# Mutating a nanobody against an Atopococcus tabaci immunoglobulin-like domain

The surface this nanobody covers is a patch of beta strands, with exposed aromatic and aliphatic side chains beside an acidic one, plus part of the target's N-terminal stretch. The target is an immunoglobulin-like domain-containing protein from Atopococcus tabaci, and the sequence used may be just one domain of it.

Target: MSVPERENEPTVANDNKKKPVIEAGDIQLKAGMKYDLLVGVSATDWKGRDISRNIHILGKENLDMNKEGVYFIEYWVMDDEEVFAKKSIKVIIE

Starting nanobody: QVQLVESGGGSVQAGGSLRLSCAASGYTYSIVGMAWFRQAPGKGDERVAVIYIIFGYTNYADSVKGRFTISQDNAKNTVYLQMNSLKPEDTALYYCASLDYLRDNLRFYNWGQGTQVTVSS

In silico complex, binder last:
Amino acid sequence: MSVPERENEPTVANDNKKKPVIEAGDIQLKAGMKYDLLVGVSATDWKGRDISRNIHILGKENLDMNKEGVYFIEYWVMDDEEVFAKKSIKVIIE
Amino acid sequence: QVQLVESGGGSVQAGGSLRLSCAASGYTYSIVGMAWFRQAPGKGDERVAVIYIIFGYTNYADSVKGRFTISQDNAKNTVYLQMNSLKPEDTALYYCASLDYLRDNLRFYNWGQGTQVTVSS
Repeated sequence: MSVPERENEPTVANDNKKKPVIEAGDIQLKAGMKYDLLVGVSATDWKGRDISRNIHILGKENLDMNKEGVYFIEYWVMDDEEVFAKKSIKVIIE
Repeated sequence: QVQLVESGGGSVQAGGSLRLSCAASGYTYSIVGMAWFRQAPGKGDERVAVIYIIFGYTNYADSVKGRFTISQDNAKNTVYLQMNSLKPEDTALYYCASLDYLRDNLRFYNWGQGTQVTVSS
């Protein structure tokens, strides 16, 4: 019987690499409005390149655009070096 | 918390194939990625394949490109490593790890115990 013994703990991408930047703000809407959650949202890698088309949204499954409430969603982006950025924003439906 | 269980290891002759499975259970909603690592005798850990589930992105170590394929099932609770054209230098303990996005940093946070792969000439 072998017991695995790892010499180094596995890590994600190098922590010293510069992260992409996500520009996004909180959203306030009336219930029943149709709204593109990517309006006014952008991402730039550390070289200044626009990577906004790579943004993915998490938390949409809990967002009901027809029901009053306060919801949270999260924008995620990964650059070509496996370096991640995320930004959480508030969606207020009234 | 997440538990990871590997299976599918074993002994095979060079040129053969094996398919490893990594089954995740527990709070799997926090998993944004899964990876396969290996540790050969006298060597450090090597990430051989990664899948970032939320992006549909995969990547491989140069030593296994074209031979190994990482994939996931529709439920996203199991990832596989299809290993073809195996070589003796692929002999290692293979273990999977999951990436948890709920931490301040993105780290492979949970690890399985591993499954042994032995490739004989």

Residues are numbered sequentially along each chain, not by an antibody scheme. Every structure and binding change here is a computer prediction, not an experimental observation. Each variant adds one mutation to the best design so far, called the baseline, and is compared with it.

## 1. Tyrosine 101 to phenylalanine

Q: The binder's Tyr101, in CDR3, rests on the target's Leu58 and Trp76, and its backbone hydrogen-bonds to Lys86. What happens without its hydroxyl?

A: The variant ranks about level with the baseline, so tyrosine stays. Phe101 lies against Trp76 and Lys86, without the Leu58 contact or the backbone bond. In this pose, the hydroxyl seems to add little.

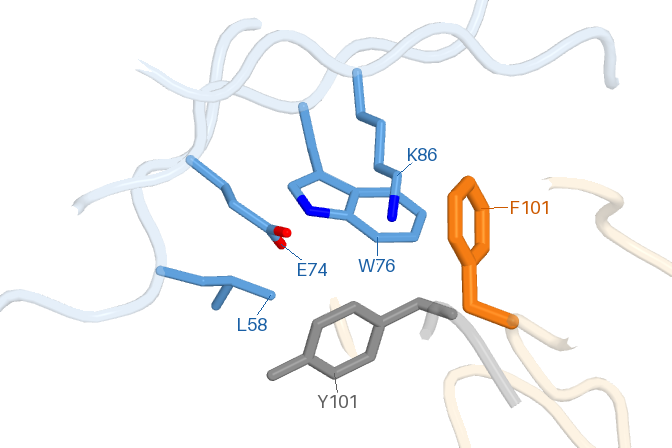
Tyrosine 101 to phenylalanine, with the old side chain gray, the new one orange, and the target's Leu58, Glu74, Trp76 and Lys86 blue. Throughout, dashed lines are the polar contacts of just the one model drawn; a bond that most other predictions lack is treated as absent in the text.

## 2. Tyrosine 29 to aspartate

Q: The binder's Tyr29, in CDR1, has no lasting contact with the target. How does a small acidic residue fare here?

A: It is more likely to bind, by the model, and this variant becomes the baseline. Asp29 makes no lasting contact either, but the nanobody settles into a different position. The effect may be indirect, as the contacts do not explain it.

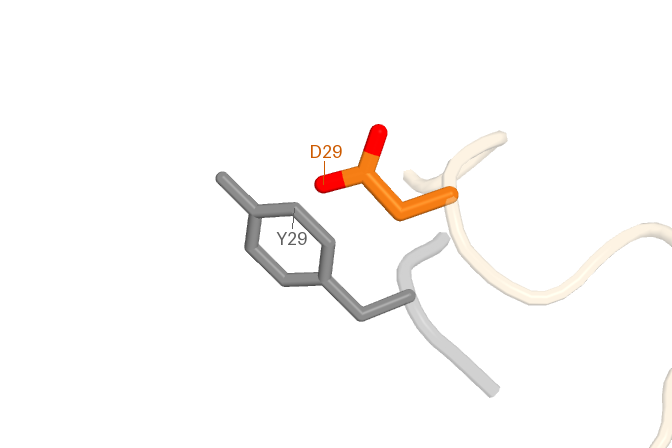
Tyrosine 29 to aspartate, with no target residue near enough to draw.

## 3. Leucine 106 to glutamine

Q: In this baseline, CDR3's Leu106 sits against the target's Trp76 and Phe84. What does a polar amide do in its place?

A: The variant ranks better, and Gln106 is carried forward. It hydrogen-bonds to the target backbone at Glu82 and Phe84 and nestles against Val83 and Phe84. Those bonds, which leucine's side chain cannot make, probably outweigh the losses elsewhere: the binder's Ile54 gives up a backbone bond to His56, and its Tyr101 leaves Leu58.

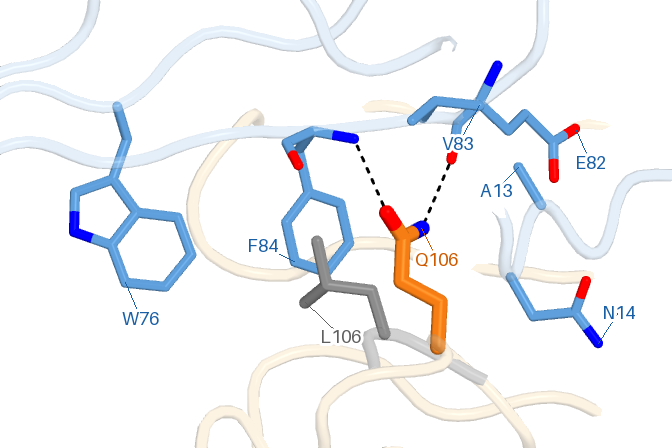
Leucine 106 to glutamine, with the target's Trp76, Glu82, Val83 and Phe84.

## 4. Glutamine 106 to proline

Q: The binder's Gln106 bonds to the target backbone at Glu82 and Phe84. What if it becomes proline?

A: Binding is predicted to be weaker, so glutamine stays. Pro106 only grazes the target's Val12. Proline cannot donate a hydrogen bond and restricts the loop's shape, either of which could explain why it leaves the strand.

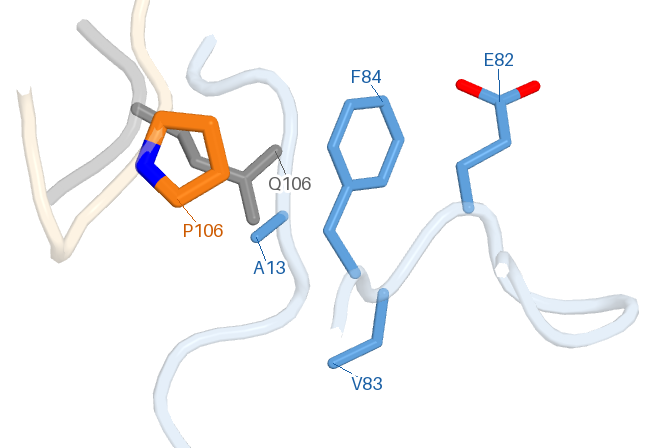
Glutamine 106 to proline, with the target's Ala13, Glu82, Val83 and Phe84.

## 5. Glutamine 106 to arginine

Q: What about arginine, a longer, charged hydrogen-bond donor, in place of the binder's Gln106 along the target's Glu82, Val83 and Phe84?

A: This variant ranks worse and is dropped. The pose moves, and Arg106 turns to the target's Thr11, with a hydrogen bond, and Asp15. The binder's Asp104 also ends up near Asp15, putting like charges together. The new contacts apparently do not make up for the bonds to the strand.

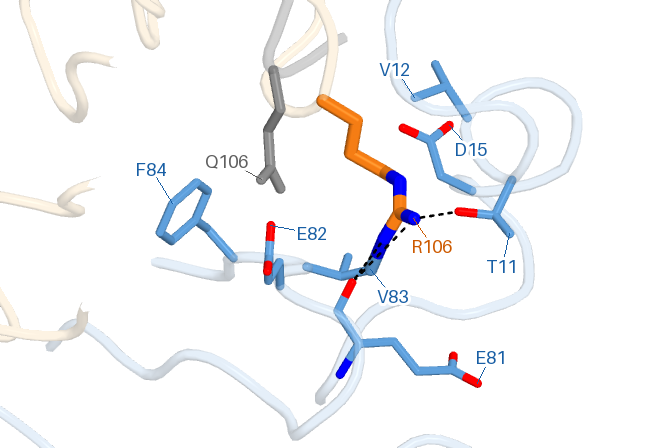
Glutamine 106 to arginine, with target residues including Thr11, Asp15, Glu82 and Phe84.

## 6. Asparagine 105 to leucine

Q: Next door in CDR3, Asn105 only brushes the target's Val12 and Asn14. How does hydrophobic leucine compare?

A: The model finds it far less likely to bind, and asparagine stays. Leu105 lands on the target's Trp76 and Phe84, and the binder's Tyr101 regains Leu58. But Gln106 loses its backbone bonds and its contact with Val83. Leucine seems to win its packing by pulling the loop out of a more valuable arrangement.

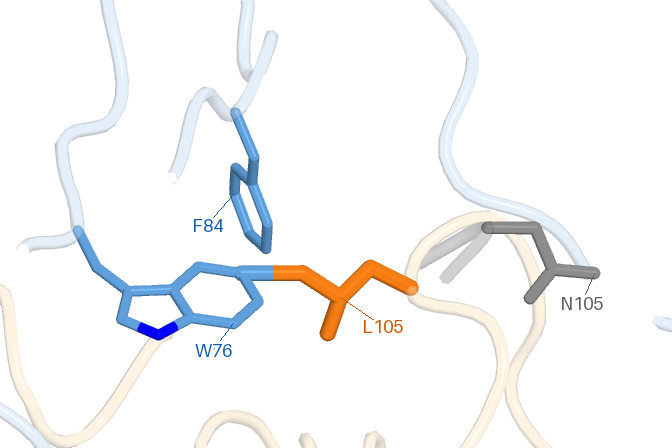
Asparagine 105 to leucine, with the old binder laid onto the new pose beside the target's Trp76 and Phe84.

## 7. Arginine 107 to isoleucine

Q: CDR3's Arg107 starts out in a salt bridge with the target's Asp15, but in this baseline it just skims Glu7, Glu9 and Val12. What does isoleucine change?

A: The ranking hardly moves, and Arg107 remains. Ile107 makes only glancing contact with the target's Glu9 and Thr11. The positive charge appears to contribute little, despite the acids nearby.

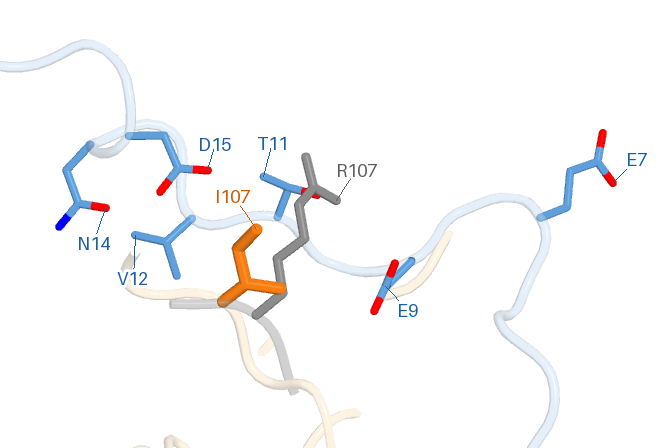
Arginine 107 to isoleucine, with target residues including Glu7, Glu9, Thr11 and Val12.

## 8. Tyrosine 52 to arginine

Q: CDR2's Tyr52 lies against the target's Met78, Glu82 and Phe84 and hydrogen-bonds to Glu82. What happens with positively charged arginine here?

A: It ranks far worse, leaving the baseline unchanged. The model cannot place this variant reliably, so there are no new contacts to read. Arginine could in principle pair with Glu82, but it is probably a poor substitute for a ring against methionine and phenylalanine.

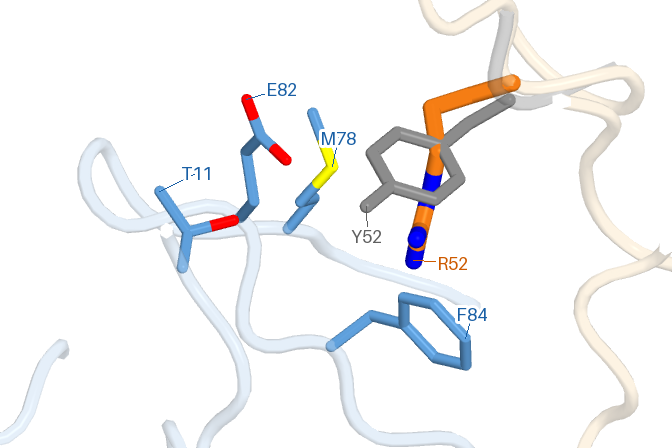
Tyrosine 52 to arginine, laid onto the earlier design's pose beside the target's Met78, Glu82 and Phe84.

## 9. Tyrosine 52 to phenylalanine

Q: The binder's Tyr52 both packs against the target and bonds to its Glu82. What does the ring do without the hydroxyl?

A: Predicted binding is essentially unchanged, and tyrosine is kept. Phe52 still touches the target's Met78 and Glu82, though the hydrogen bond and the Phe84 contact are gone. This suggests that the hydrophobic ring matters more than the hydroxyl.

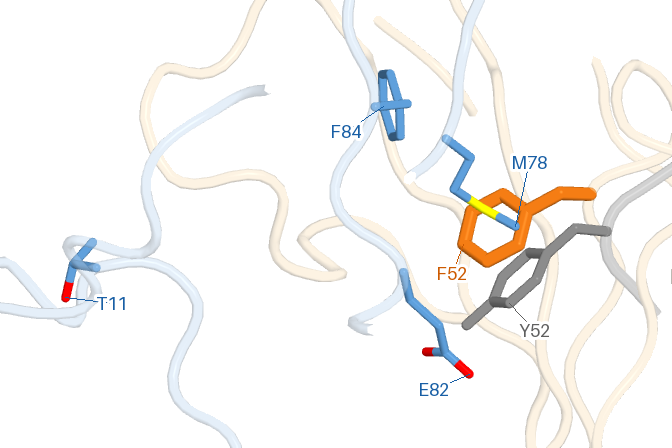
Tyrosine 52 to phenylalanine, with the target's Thr11, Met78, Glu82 and Phe84.

## 10. Arginine 107 to lysine

Q: The binder's Arg107 lightly touches the target's Glu7, Glu9 and Val12. Does it matter if lysine carries the charge?

A: The two rank about equally, so the baseline stands. Lys107 just reaches the target's Glu9. Neither basic side chain forms a salt bridge here, which may be why they are interchangeable.

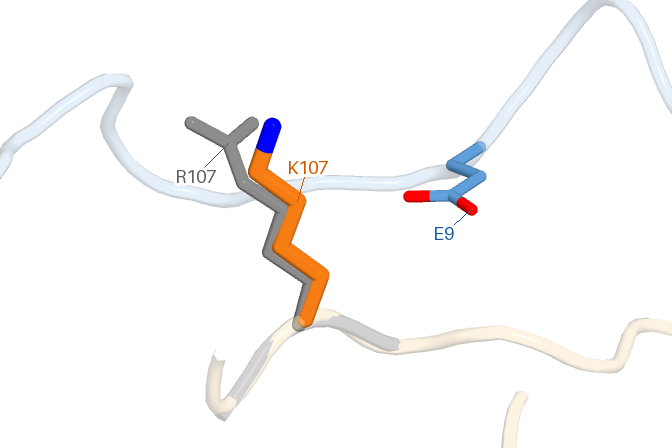
Arginine 107 to lysine, with the old binder laid onto the new pose beside the target's Glu9.

## 11. Arginine 107 to glutamate

Q: What if the binder's Arg107, loosely placed by the target's Glu7, Glu9 and Val12, has its charge reversed to glutamate?

A: The variant is about as likely to bind, by the model, and is not adopted. Glu107 leans on the target's Val12, while the binder's framework Trp111 loses contact with Arg6. With positive, negative and hydrophobic residues all ranking alike, position 107 looks peripheral.

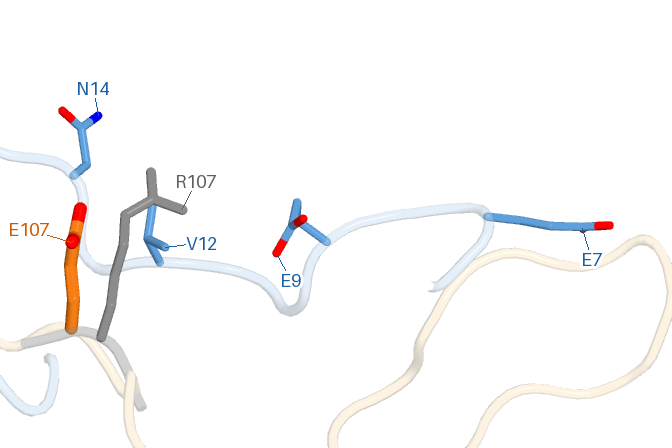
Arginine 107 to glutamate, with the target's Glu7, Glu9, Val12 and Asn14.

## 12. Asparagine 105 to isoleucine

Q: The binder's Asn105 still sits at the fringe of the target's Val12 and Asn14. How does beta-branched isoleucine fare?

A: Tighter binding is predicted, and Ile105 joins the baseline. It has no persistent target contact, but the binder's Tyr101 gains a hydrogen bond to Lys19 and packing against Phe84. Given the leucine result, hydrophobicity alone is not the reason. Branching near the backbone may favor a useful loop shape without displacing Gln106.

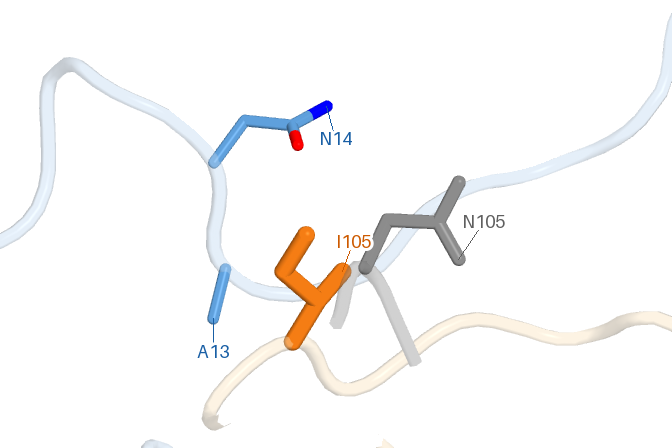
Asparagine 105 to isoleucine, with the target's Ala13 and Asn14.

## 13. Tyrosine 52 to histidine

Q: The binder's Tyr52 contacts the target's Met78, Glu82 and Phe84. What does histidine's smaller, more polar ring do there?

A: The ranking falls sharply, and tyrosine stays. His52 keeps the same partners, including the hydrogen bond to Glu82, but the binder's Tyr57 loses both its bond and its packing with that glutamate. Since phenylalanine is tolerated, a larger, hydrophobic ring may be needed to keep this cluster together.

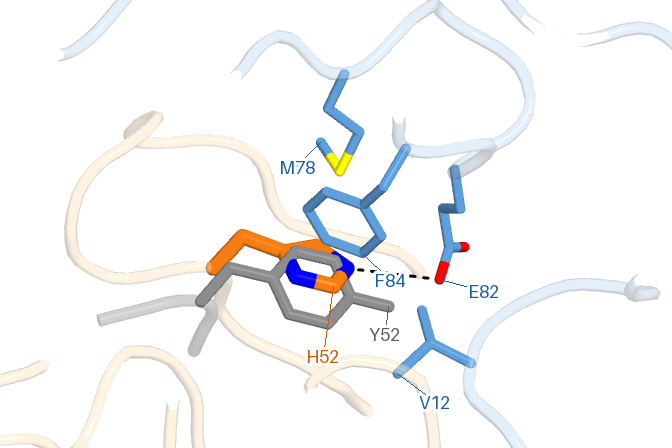
Tyrosine 52 to histidine, with the target's Val12, Met78, Glu82 and Phe84.

## 14. Glutamine 106 to valine

Q: The binder's Gln106 packs against the target's Val83 and Phe84 and bonds to the backbone at Glu82 and Phe84. How does short, nonpolar valine compare?

A: It is predicted to bind much more weakly and is discarded. Val106 keeps only the Phe84 contact, and the nanobody shifts. Its Tyr57 comes away from Glu82, and its Tyr101 loses the bond to Lys19. Glutamine's backbone bonds may help position the whole interface.

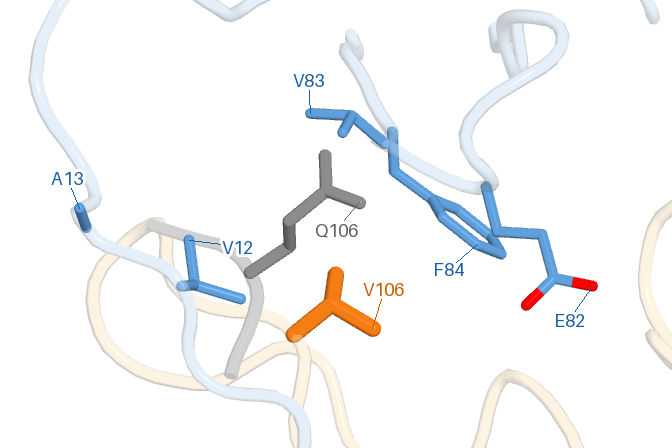
Glutamine 106 to valine, with target residues including Glu82, Val83 and Phe84.

## 15. Asparagine 59 to methionine

Q: CDR2's Asn59 hydrogen-bonds to the target's Glu82. What follows from a longer, nonpolar methionine?

A: The variant is much less likely to bind, by the model, so Asn59 stays. Met59 touches Glu82 but cannot replace the bond. The pose changes, separating the binder's Tyr57 from Glu82 and its framework Tyr95 from Arg6. A carboxylate enclosed by the binder probably needs polar partners to compensate for lost water.

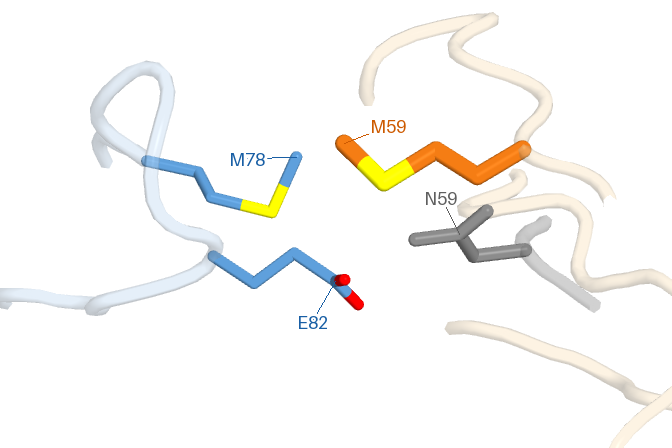
Asparagine 59 to methionine, with the target's Met78 and Glu82.

## 16. Tyrosine 52 to arginine, with Ile105

Q: The binder's Tyr52 still meets the target's Met78, Glu82 and Phe84. How does arginine fare now that the baseline carries Ile105?

A: Once again it ranks far worse and is set aside. No dependable pose emerges. The same result in both backgrounds suggests that the problem lies at position 52 itself.

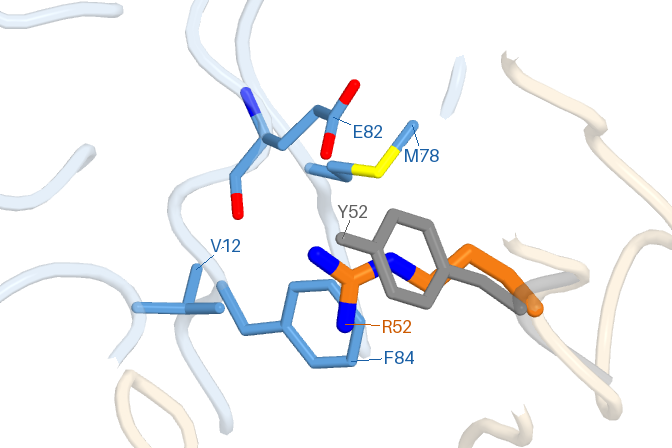
Tyrosine 52 to arginine, laid onto the earlier design's pose beside the target's Val12, Met78, Glu82 and Phe84.

## 17. Phenylalanine 55 to tyrosine

Q: CDR2's Phe55 nestles among the target's His56, Trp76, Val77, Met78 and Phe84. What does an added hydroxyl do?

A: Predicted binding weakens greatly, and phenylalanine is retained. Tyr55 bonds to the target backbone at Asn54 and Met78, but now packs only against Trp76 and Met78. As the pose shifts, the binder's Leu99 gains Trp76, its Val32 leaves Phe84, and its Tyr101 trades Lys19 and Phe84 for Leu58 and Glu74. Satisfying the hydroxyl seems to cost the ring its snug fit.

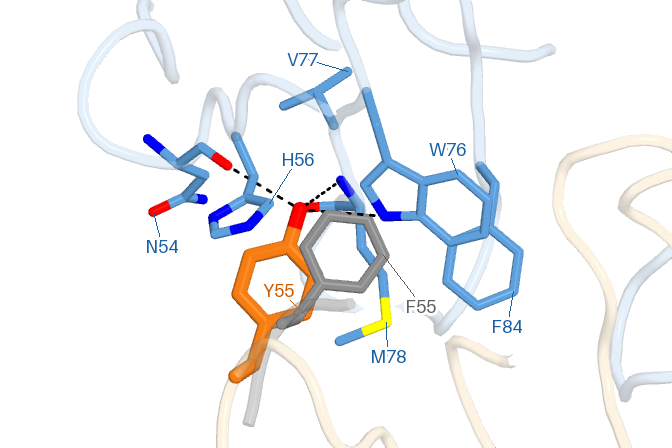
Phenylalanine 55 to tyrosine, with the target's Asn54, His56, Trp76, Val77, Met78 and Phe84.

## 18. Phenylalanine 55 to leucine

Q: What if the binder's Phe55, set among the target's His56, Trp76, Val77, Met78 and Phe84, becomes leucine, hydrophobic but not aromatic?

A: This variant ranks far below the baseline and is not kept. Its placement on the target is too uncertain to interpret. Leucine may be too small, or not flat enough, to fill the site.

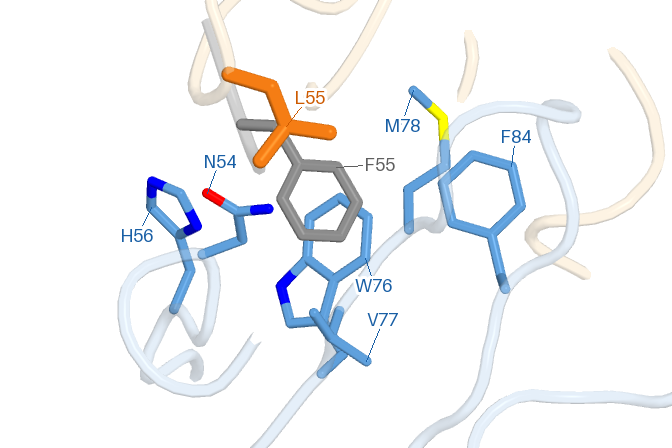
Phenylalanine 55 to leucine, with target residues including His56, Trp76, Met78 and Phe84.

## 19. Isoleucine 53 to phenylalanine

Q: CDR2's Ile53 makes no consistent contact with the target. What does a larger, aromatic residue do here?

A: The model rates it more likely to bind, and it becomes the baseline. Phe53 also stays off the target, so contacts offer no explanation. It might support the loop that presents Tyr52, Ile54 and Phe55.

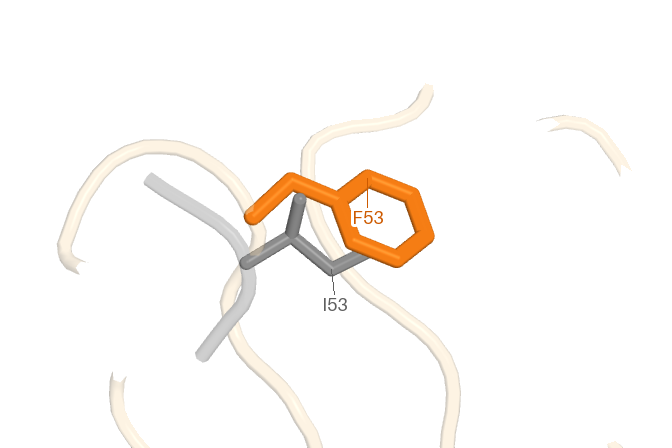
Isoleucine 53 to phenylalanine, with no target residue near enough to draw.

## The best design

The best design combines tyrosine 29 to aspartate, isoleucine 53 to phenylalanine, asparagine 105 to isoleucine and leucine 106 to glutamine. It ranks far better than the starting nanobody, and the model is confident in its interface.

Final nanobody: QVQLVESGGGSVQAGGSLRLSCAASGYTDSIVGMAWFRQAPGKGDERVAVIYFIFGYTNYADSVKGRFTISQDNAKNTVYLQMNSLKPEDTALYYCASLDYLRDIQRFYNWGQGTQVTVSS

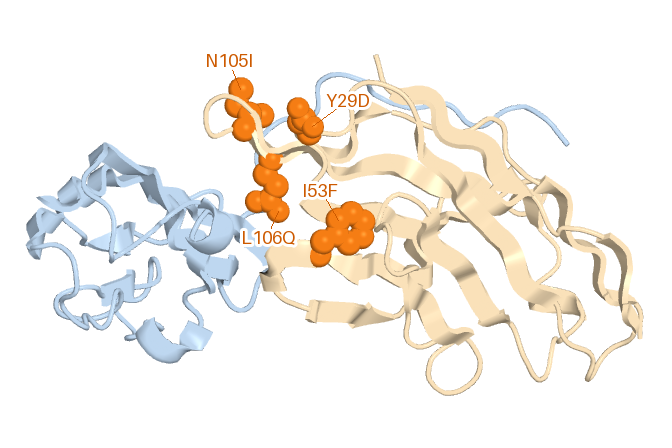
The final complex, with the target pale blue, the binder pale orange, and side chains that differ from the start as orange spheres.

## What this target wants

The predictions favor covering the target's hydrophobic patch around Trp76, Met78 and Phe84. Binder position 55 prefers phenylalanine, and position 52 takes tyrosine or phenylalanine. The binder's Val32, Ile54, Leu99 and Tyr101 add packing, and Tyr101 also bonds to the target's Lys19. Its hydroxyl seems dispensable only in the starting design, before that bond forms, and is untested afterward.

They also favor polar partners for the target's Glu82: a salt bridge from the binder's framework Arg47 and hydrogen bonds from Tyr52, Tyr57 and Asn59. Glutamine is the best residue tried at binder position 106, probably because it reaches the backbone of that same strand. Asp29, Phe53 and Ile105 appear to help indirectly, while position 107 tolerates varied chemistry.

The model argues against arginine or histidine at binder position 52, tyrosine or leucine at 55, methionine at 59, leucine at 105, and proline, arginine or valine at 106. More generally, it disfavors new contacts that come at the expense of Phe55's fit, Gln106's backbone bonds or the cluster around the target's Glu82.